# Side-chain changes in a minibinder against a Clostridium PTS IIB subunit

The target is subunit IIB of a PTS sugar transporter from Clostridium, possibly a single domain of it. Its binding site combines two helical stretches with neighbouring loops and strands.

Target sequence: MKILFICCAGMSSSLVVKKLEDYIDTLKSSNTTNLNLTIEAIPLDKFRNVKDDYDIILLAPQIAYKLKEFKKLISDKNKSIPVSIIKGLDYGLLRVDNILSSALLLIKESKELNSKVF

Starting binder, 82 residues: NEDEKKEKFESVLKKKLKEEEVKKNEKLKKFLKKLEKLIKDYEDPEEFFDKAVKILKEFLEEVPDSDESASIAIQFLIILNQ

Structure prediction before any mutation:
């Protein structure tokens, strides 16, 4: 399972990504589930060059105005990857457990919605 | 496959219910017991997972921000998405 995080360059973005990576490593080291979970972070100006596939794209709240553009880019590639804006309080207060749980719920809900298309 | 995923979920759940920190946390214990009952009530993995997601979401809405019990619910969410 692969999460893409898109941000403006800056110190706040680095802190969120680092804390989220550390949190994921803590979950993996518990060794209860053999978790397959990775996160990748890229700045906004590099998104159009990314060729990889992701289970979800998370936008920093500072780039929320780009939401429609990201959804159009994904649709133009014939993909149905969910795109979500990180809540401003979760981002600003480094609530990486809330960021991760919200992402996981949306991935599951998106997969269920797609499986019912018949 | 969905049957293997449900078995993994149940195995992790049984392990968590034996932990002393879980036994001391009544909210967390009640949450995990609710999932255990759901496993018994729904043999079909898809029906189980549909109900389990609702229980996980409700629990995450109730816990305080940055609560350690959120990590347990998140581990189950990761299993559901595998």
């Amino acid at each position: 399972m692969k999460i893409l995080f898109i941000c403006c360059a800056g110190m706040s973005s680095s802190l969120v990504v680092k804390k989220l990576e550390d949190y994921i490593d803590t979950l993996k080291s518990s060794n209860t589930t053999n978790l397959n979970l990775t996160i990748e972070a890229i700045p906004l100006d590099k998104f159009r060059n990314v060729k990889d596939d992701y289970d979800i794209i998370l936008l920093a709240p500072q780039i929320a105005y780009k939401l429609k553009e990201f959804k159009k880019l994904i649709s133009d590639k014939n993909k149905s990857i969910p795109v979500s804006i990180i809540k401003g309080l979760d981002y600003g207060l480094l609530r990486v457990d809330n960021i991760l749980s919200s992402a996981l719920l949306l991935i599951k809900e998106s997969k269920e919605l797609n499986s019912k298309v018949f | 496959n969905e049957d293997e995923k449900k078995e993994k979920f149940e195995s992790v759940l049984k392990k968590k219910l034996k932990e002393e920190e879980v036994k001391k946390n009544e909210k967390l214990k009640k949450f995990l017991k609710k999932l255990e009952k759901l496993i018994k009530d729904y043999e079909d993995p898809e029906e189980f997972f549909d109900k389990a997601v609702k229980i996980l979401k409700e629990f995450l809405e109730e816990v305080p921000d940055s609560d350690e019990s959120a990590s347990i619910a998140i581990q189950f969410l990761i299993i559901l998405n595998q």

At the outset, binder helix 5 lays I74, L77 and I78 on a hydrophobic patch that includes target Y23, L35, L37, L100, L104 and L105. Binder helix 4 faces the charged target residues K108, E109 and E112, while helix 1 meets a polar target loop at T33. All structures and binding effects described here are computed, not measured.

1. The D3E/I55A/P64E/S66D mutant is predicted to bind far less strongly than the starting design. Binder S66 makes a backbone hydrogen bond to target D97 that D66 lacks, and binder D65 lets go of target R95 and N98. Binder D67 now lies near target D97, so charge repulsion may contribute, although I55A could also loosen the binder's own packing. The starting sequence remains the working design.

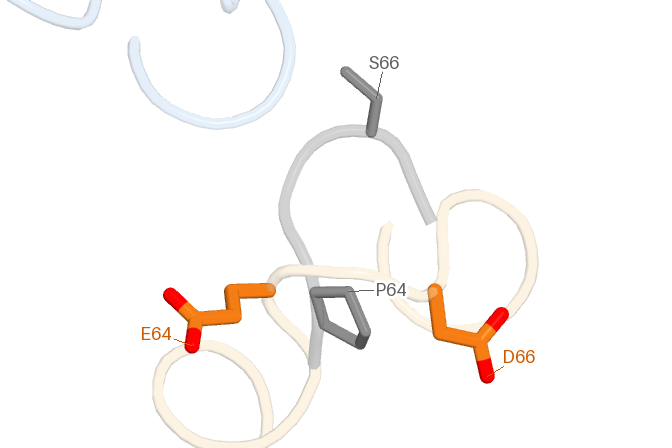
S66D and P64E, with the old binder laid onto the new pose, old side chains gray and new ones orange; target residues, blue in other close-ups, are too distant to draw. The close-ups each come from a single predicted structure, whose polar contacts are dashed; some don't hold up in repeat predictions, and the text doesn't count them.

2. The K15Q/F49D mutant looks, in the model, like neither a better nor a worse binder than the working design. Unlike F49, binder D49 reaches the target, forming a salt bridge with K108 but also approaching the like-charged E112. Binder S66 and S71 lose their hydrogen bonds to the target, and position 15 makes no lasting contact. Gains and losses may cancel, and the mutant is set aside.

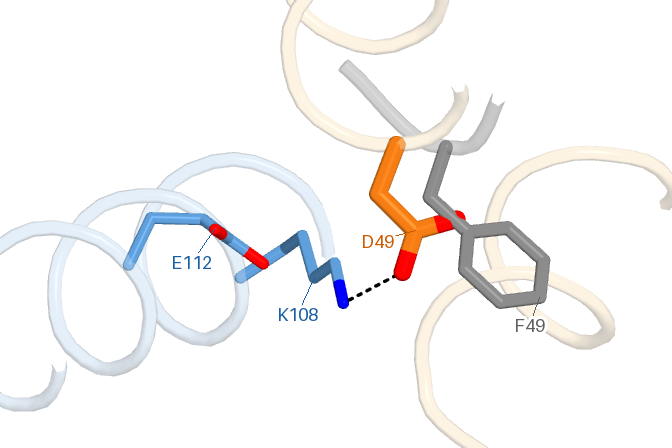
F49D with target K108 and E112.

3. The V12A/F49D mutant shows improved binding in the prediction. Binder D49 again pairs with target K108, and helix 4 engages further, with D50 bridging to target K116 and V53 and K57 resting against target E109. The smaller A12 gives up the valine's contact with target T33. Neither change is tested alone, so the credit cannot be divided. Both enter the working design.

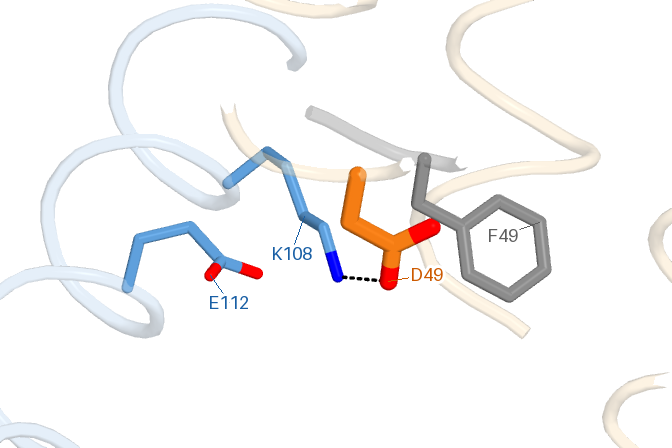
F49D beside target K108 and E112.

4. There is reason to expect that L38I/V53F makes binding stronger. Binder V53 touches target K108 and E109, whereas F53 also reaches L105. The ring plausibly covers more of this leucine and of the nonpolar stems of the charged side chains. Binder D65 and S66 also recover their hydrogen bonds to the target. Binder position 38 has no target contact, though an indirect effect is possible. Both changes are kept.

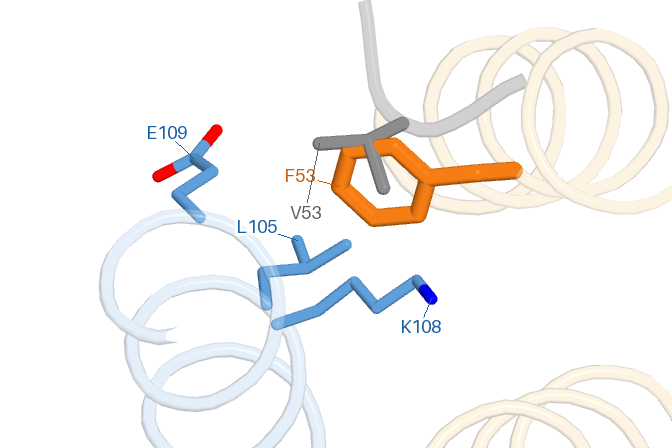
V53F with target L105, K108 and E109.

5. The D3E/S11E/K15Q/A70K mutant probably binds more strongly, as modelled. Binder K15 by now hydrogen-bonds to target T32; Q15 retains that bond and adds others to the backbone of S30 and T32, as suits an amide that both donates and accepts. Binder E11 gains contact with target T33. Where binder A70 only grazes the surface, K70 lies against target D97 and hydrogen-bonds to N98. Position 3 stays out of contact. Any of the new interactions could contribute, and all four changes are carried forward.

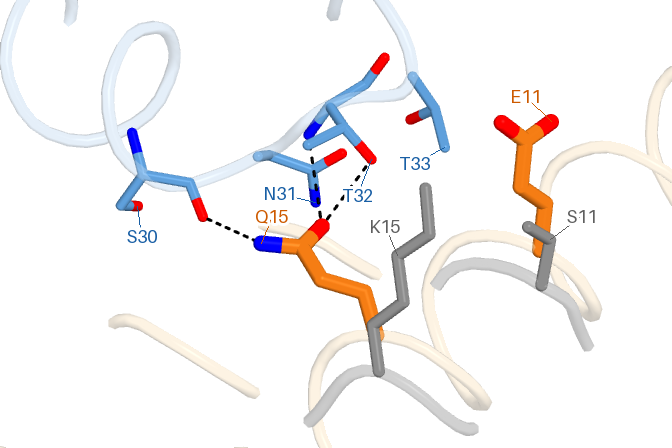
K15Q and S11E with target S30, N31, T32 and T33.

6. The P64E/D67P mutant looks about equal to the working design in predicted binding. Neither binder loop position holds the target before or after. Binder K70 gains a salt bridge with target D97 while binder D65 loses its bridge with target R95, perhaps an even trade. The changes are not kept.

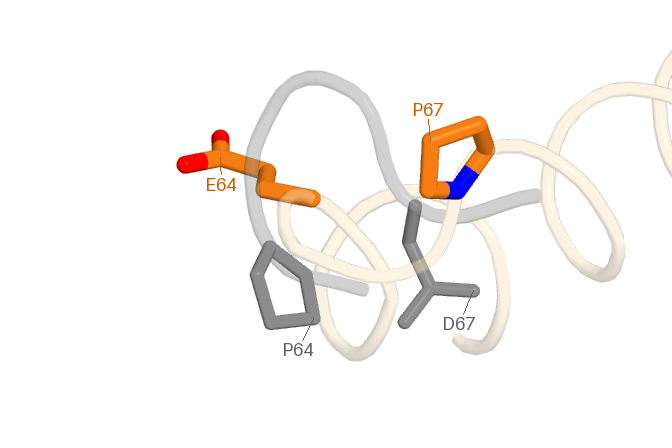
D67P and P64E, with no target residue near enough to draw.

7. The A12Q/F53I mutant shows reduced binding in the model. Binder I53 touches only target K108, giving up the ring's reach to L105 and E109. Binder Q12 forms hydrogen bonds to target N31 and T32 that alanine cannot, but binder Q15 and K16 lose theirs to the target backbone. Either the smaller footprint at 53 or the rearranged loop contacts could be responsible. The working design stands.

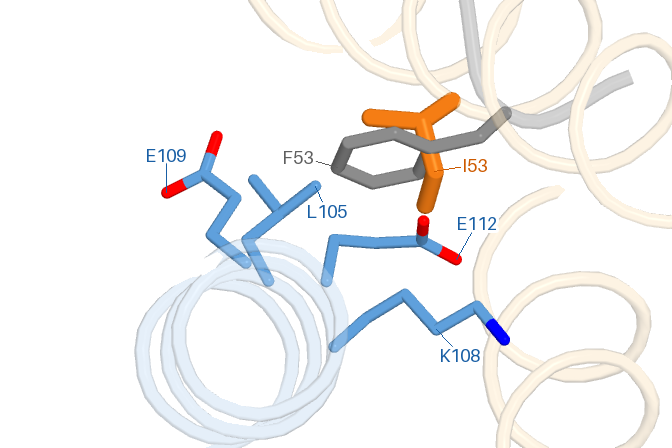
F53I with target L105, K108, E109 and E112.

8. There is reason to expect that Q15N/S71Y/L77F/Q82K makes binding much weaker. In the working design, binder Q15, S71, L77 and Q82 meet the target at T32, Y23, L104/L105 and N36, respectively. The mutant cannot be placed reliably on the target, so its contacts offer no explanation. Crowding by two new aromatic rings on helix 5 is one possibility. The mutant is discarded.

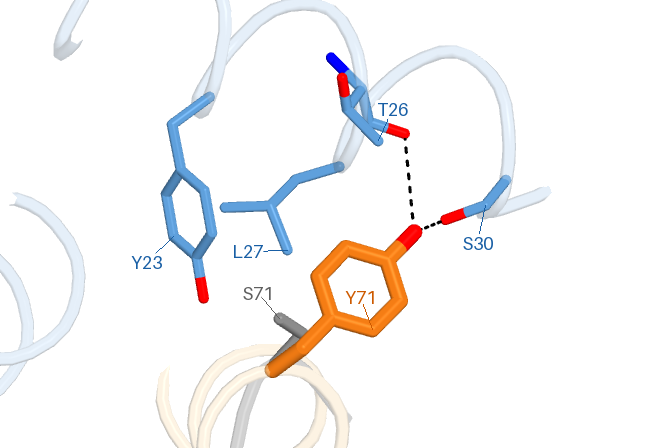
S71Y with target Y23, T26, L27 and S30.

9. The D41E/P64E mutant is predicted to bind about as strongly as the working design. Both binder positions remain clear of the target. A salt bridge appears between binder K70 and target D97 without evident benefit, and neither change is retained.

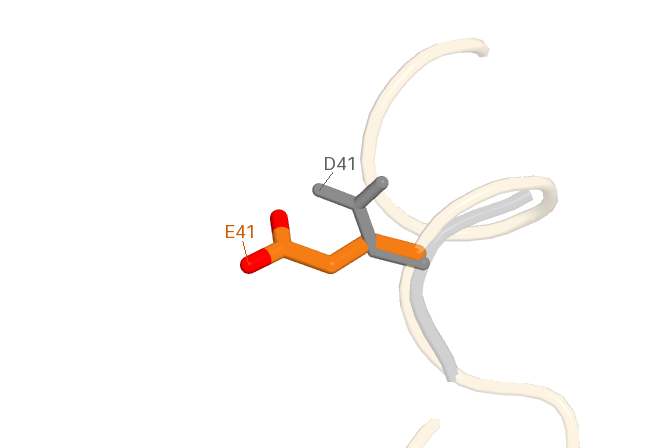
D41E, with no target residue close enough to draw.

10. The K5A/A12L/Q15E/S71Q mutant looks like a worse binder in the prediction. K5A removes a positive binder charge near target K108, and binder L12 settles against target N31. However, binder E15 lacks the glutamine's bond to the target S30 backbone, and binder E11 leaves target T33. Binder Q71 touches target Y23 and L27 but loses the serine's hydrogen bond to Y23. No single cause can be isolated, and the changes are dropped.

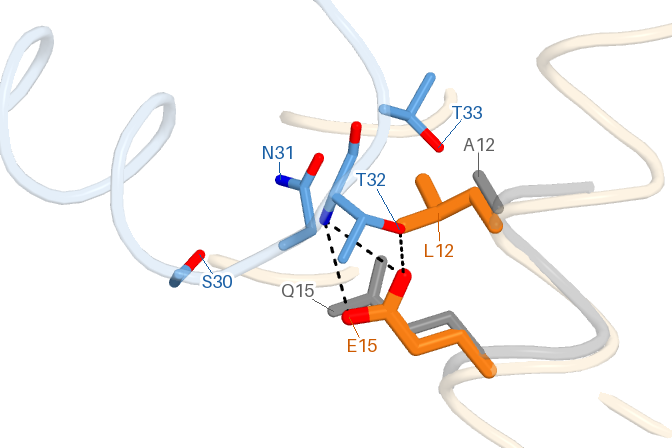
Q15E and A12L with target S30, N31, T32 and T33.

11. The Q15E/S71A mutant shows essentially unchanged computed binding. Binder E15 only brushes target T32, and binder A71 only brushes target Y23 and L27, so the hydrogen bonds from both positions disappear. Binder I79 gains contact with target T33, which may compensate. These hydrogen bonds thus appear dispensable here. The working design keeps Q15 and S71.

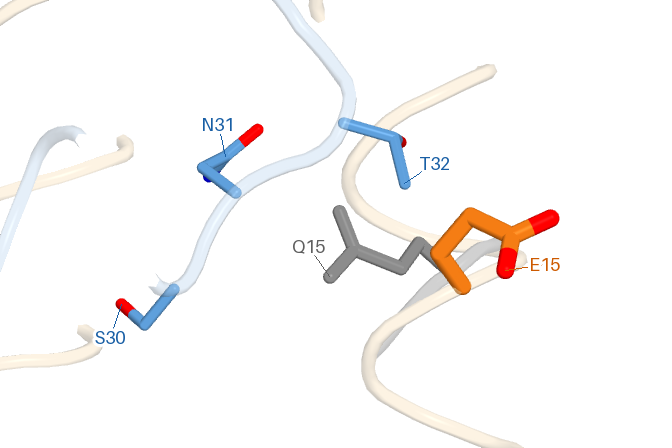
Q15E with target S30, N31 and T32.

12. The K8F/I74M/I78M/L80F changes are expected to make binding much weaker. Binder M74 exchanges target Y23 and D97 for L27 and L104, while binder M78 leaves target M1, L37 and L104 for L27 and T33. Binder F80 largely loses the leucine's contact with target K108, and binder position 8 stays marginal. Flexible methionines may fit the hydrophobic patch less well than branched isoleucines, though binder Q15 also loses its bonds to the target backbone. None of the changes is kept.

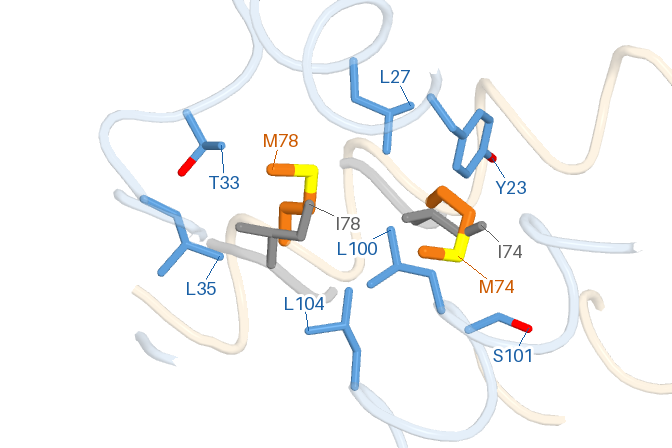
I74M and I78M with target Y23, L27, T33, L35, L100, S101 and L104.

13. The E61K/P64E mutant probably binds as strongly as the working design, according to the model. Neither binder position engages the target in either form. Binder L60 gains contact with target L105 and binder K70 pairs with target D97, apparently to little effect. The working design is unchanged.

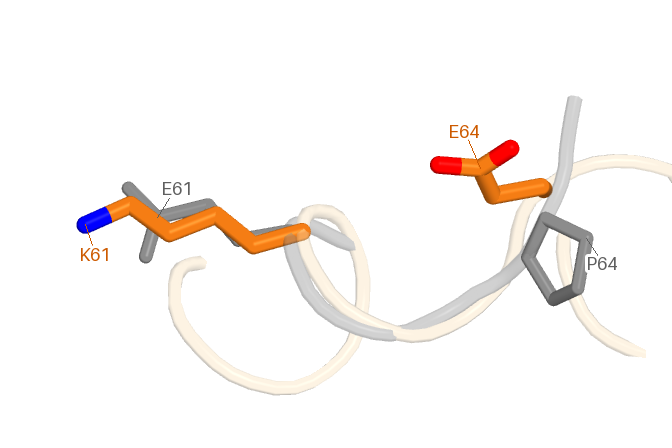
E61K and P64E, with no target residue within drawing distance.

14. The K16P/S66T/K70R/Q82L mutant looks like a far worse binder as computed. Binder P16 loses the lysine's hydrogen bond to the target S30 backbone, and binder E11 and Q15 also lose loop contacts, consistent with proline distorting helix 1. Binder R70 keeps the bond to target N98 but no longer rests on D97, and binder T66 and L82 fall away from target D97 and N36. The mutant is not carried forward.

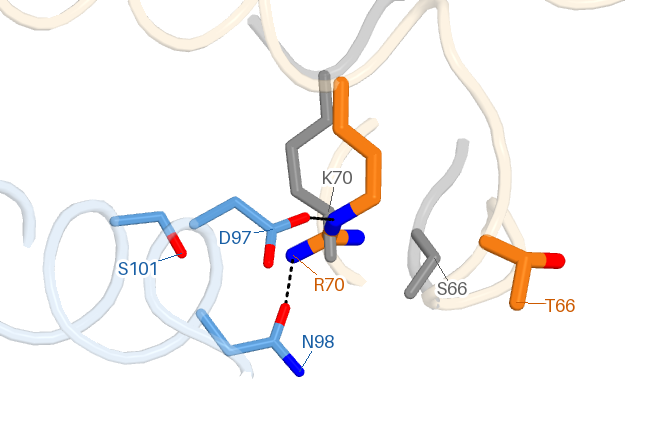
K70R and S66T with target D97, N98 and S101.

15. The A12E/K16R/K70R/L77Y mutant shows greatly reduced binding in the prediction. Binder E12 gains a hydrogen bond to target T32, binder R16 preserves the bond to target S30, and binder R70 forms a salt bridge with target D97. Binder Y77, however, keeps target L104 but loses L105, and binder E11 and Q15 again lose loop contacts. A bulky ring with a hydroxyl may suit this leucine surface poorly, although the other changes could share the blame. All are dropped.

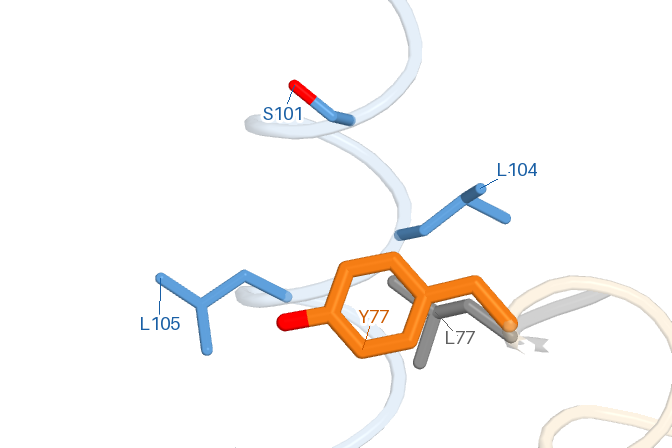
L77Y with target S101, L104 and L105.

16. There is reason to expect that Q15K/D49E makes binding weaker. Binder K15 merely skims target N31 in place of the glutamine's hydrogen bonds, and binder E11 and K16 also release the target. Binder E49 keeps the salt bridge with target K108 and is no longer close to E112. The contacts point toward a general loosening of helix 1, but the two changes are not separated. Neither is kept.

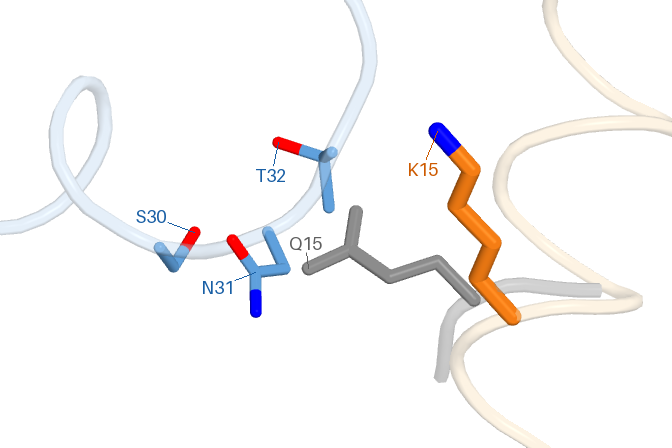
Q15K with target S30, N31 and T32.

The best design overall is mutant 5, which carries D3E, S11E, V12A, K15Q, L38I, F49D, V53F and A70K. It is predicted to bind far better than the starting design, with a confidently modelled interface.

Final sequence: NEEEKKEKFEEALKQKLKEEEVKKNEKLKKFLKKLEKIIKDYEDPEEFDDKAFKILKEFLEEVPDSDESKSIAIQFLIILNQ

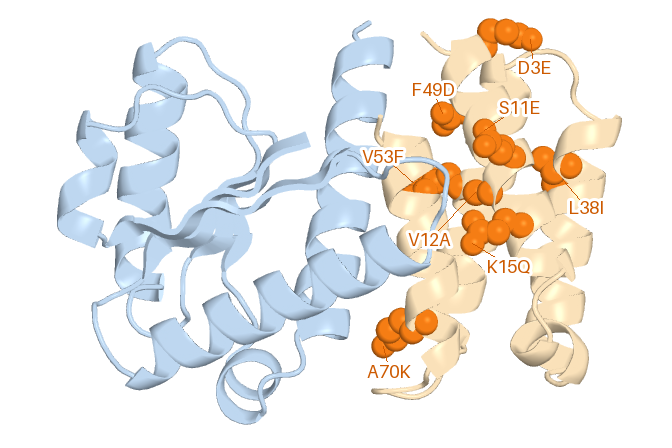
The whole final complex, with the target pale blue, the binder pale orange and side chains that differ from the start as orange spheres.

The predictions favor an aliphatic centre on binder helix 5, with I74, L77 and I78 on the target's hydrophobic patch and N81 hydrogen-bonding to the target backbone beside it. On binder helix 4 they favor an aromatic ring at 53 spanning target L105, K108 and E109, flanked by an aspartate at 49 for target K108 and a lysine at 57 for target E109. At the polar edges they favor binder K70 against target D97 and N98, and binder E11, a small residue at 12, Q15 and K16 along target S30 to T33. The hydrogen bonds of binder Q15 and S71 can nevertheless be lost at little predicted cost.

Because every mutant combines several changes, the features to avoid are inferences. The predictions disfavor designs with aromatic residues at binder position 77, methionines at 74 and 78, isoleucine in place of the ring at 53, proline at 16, or an aspartate at 66 in the loop facing target D97. An added salt bridge or hydrogen bond does not by itself ensure better predicted binding, particularly when hydrophobic contact is lost.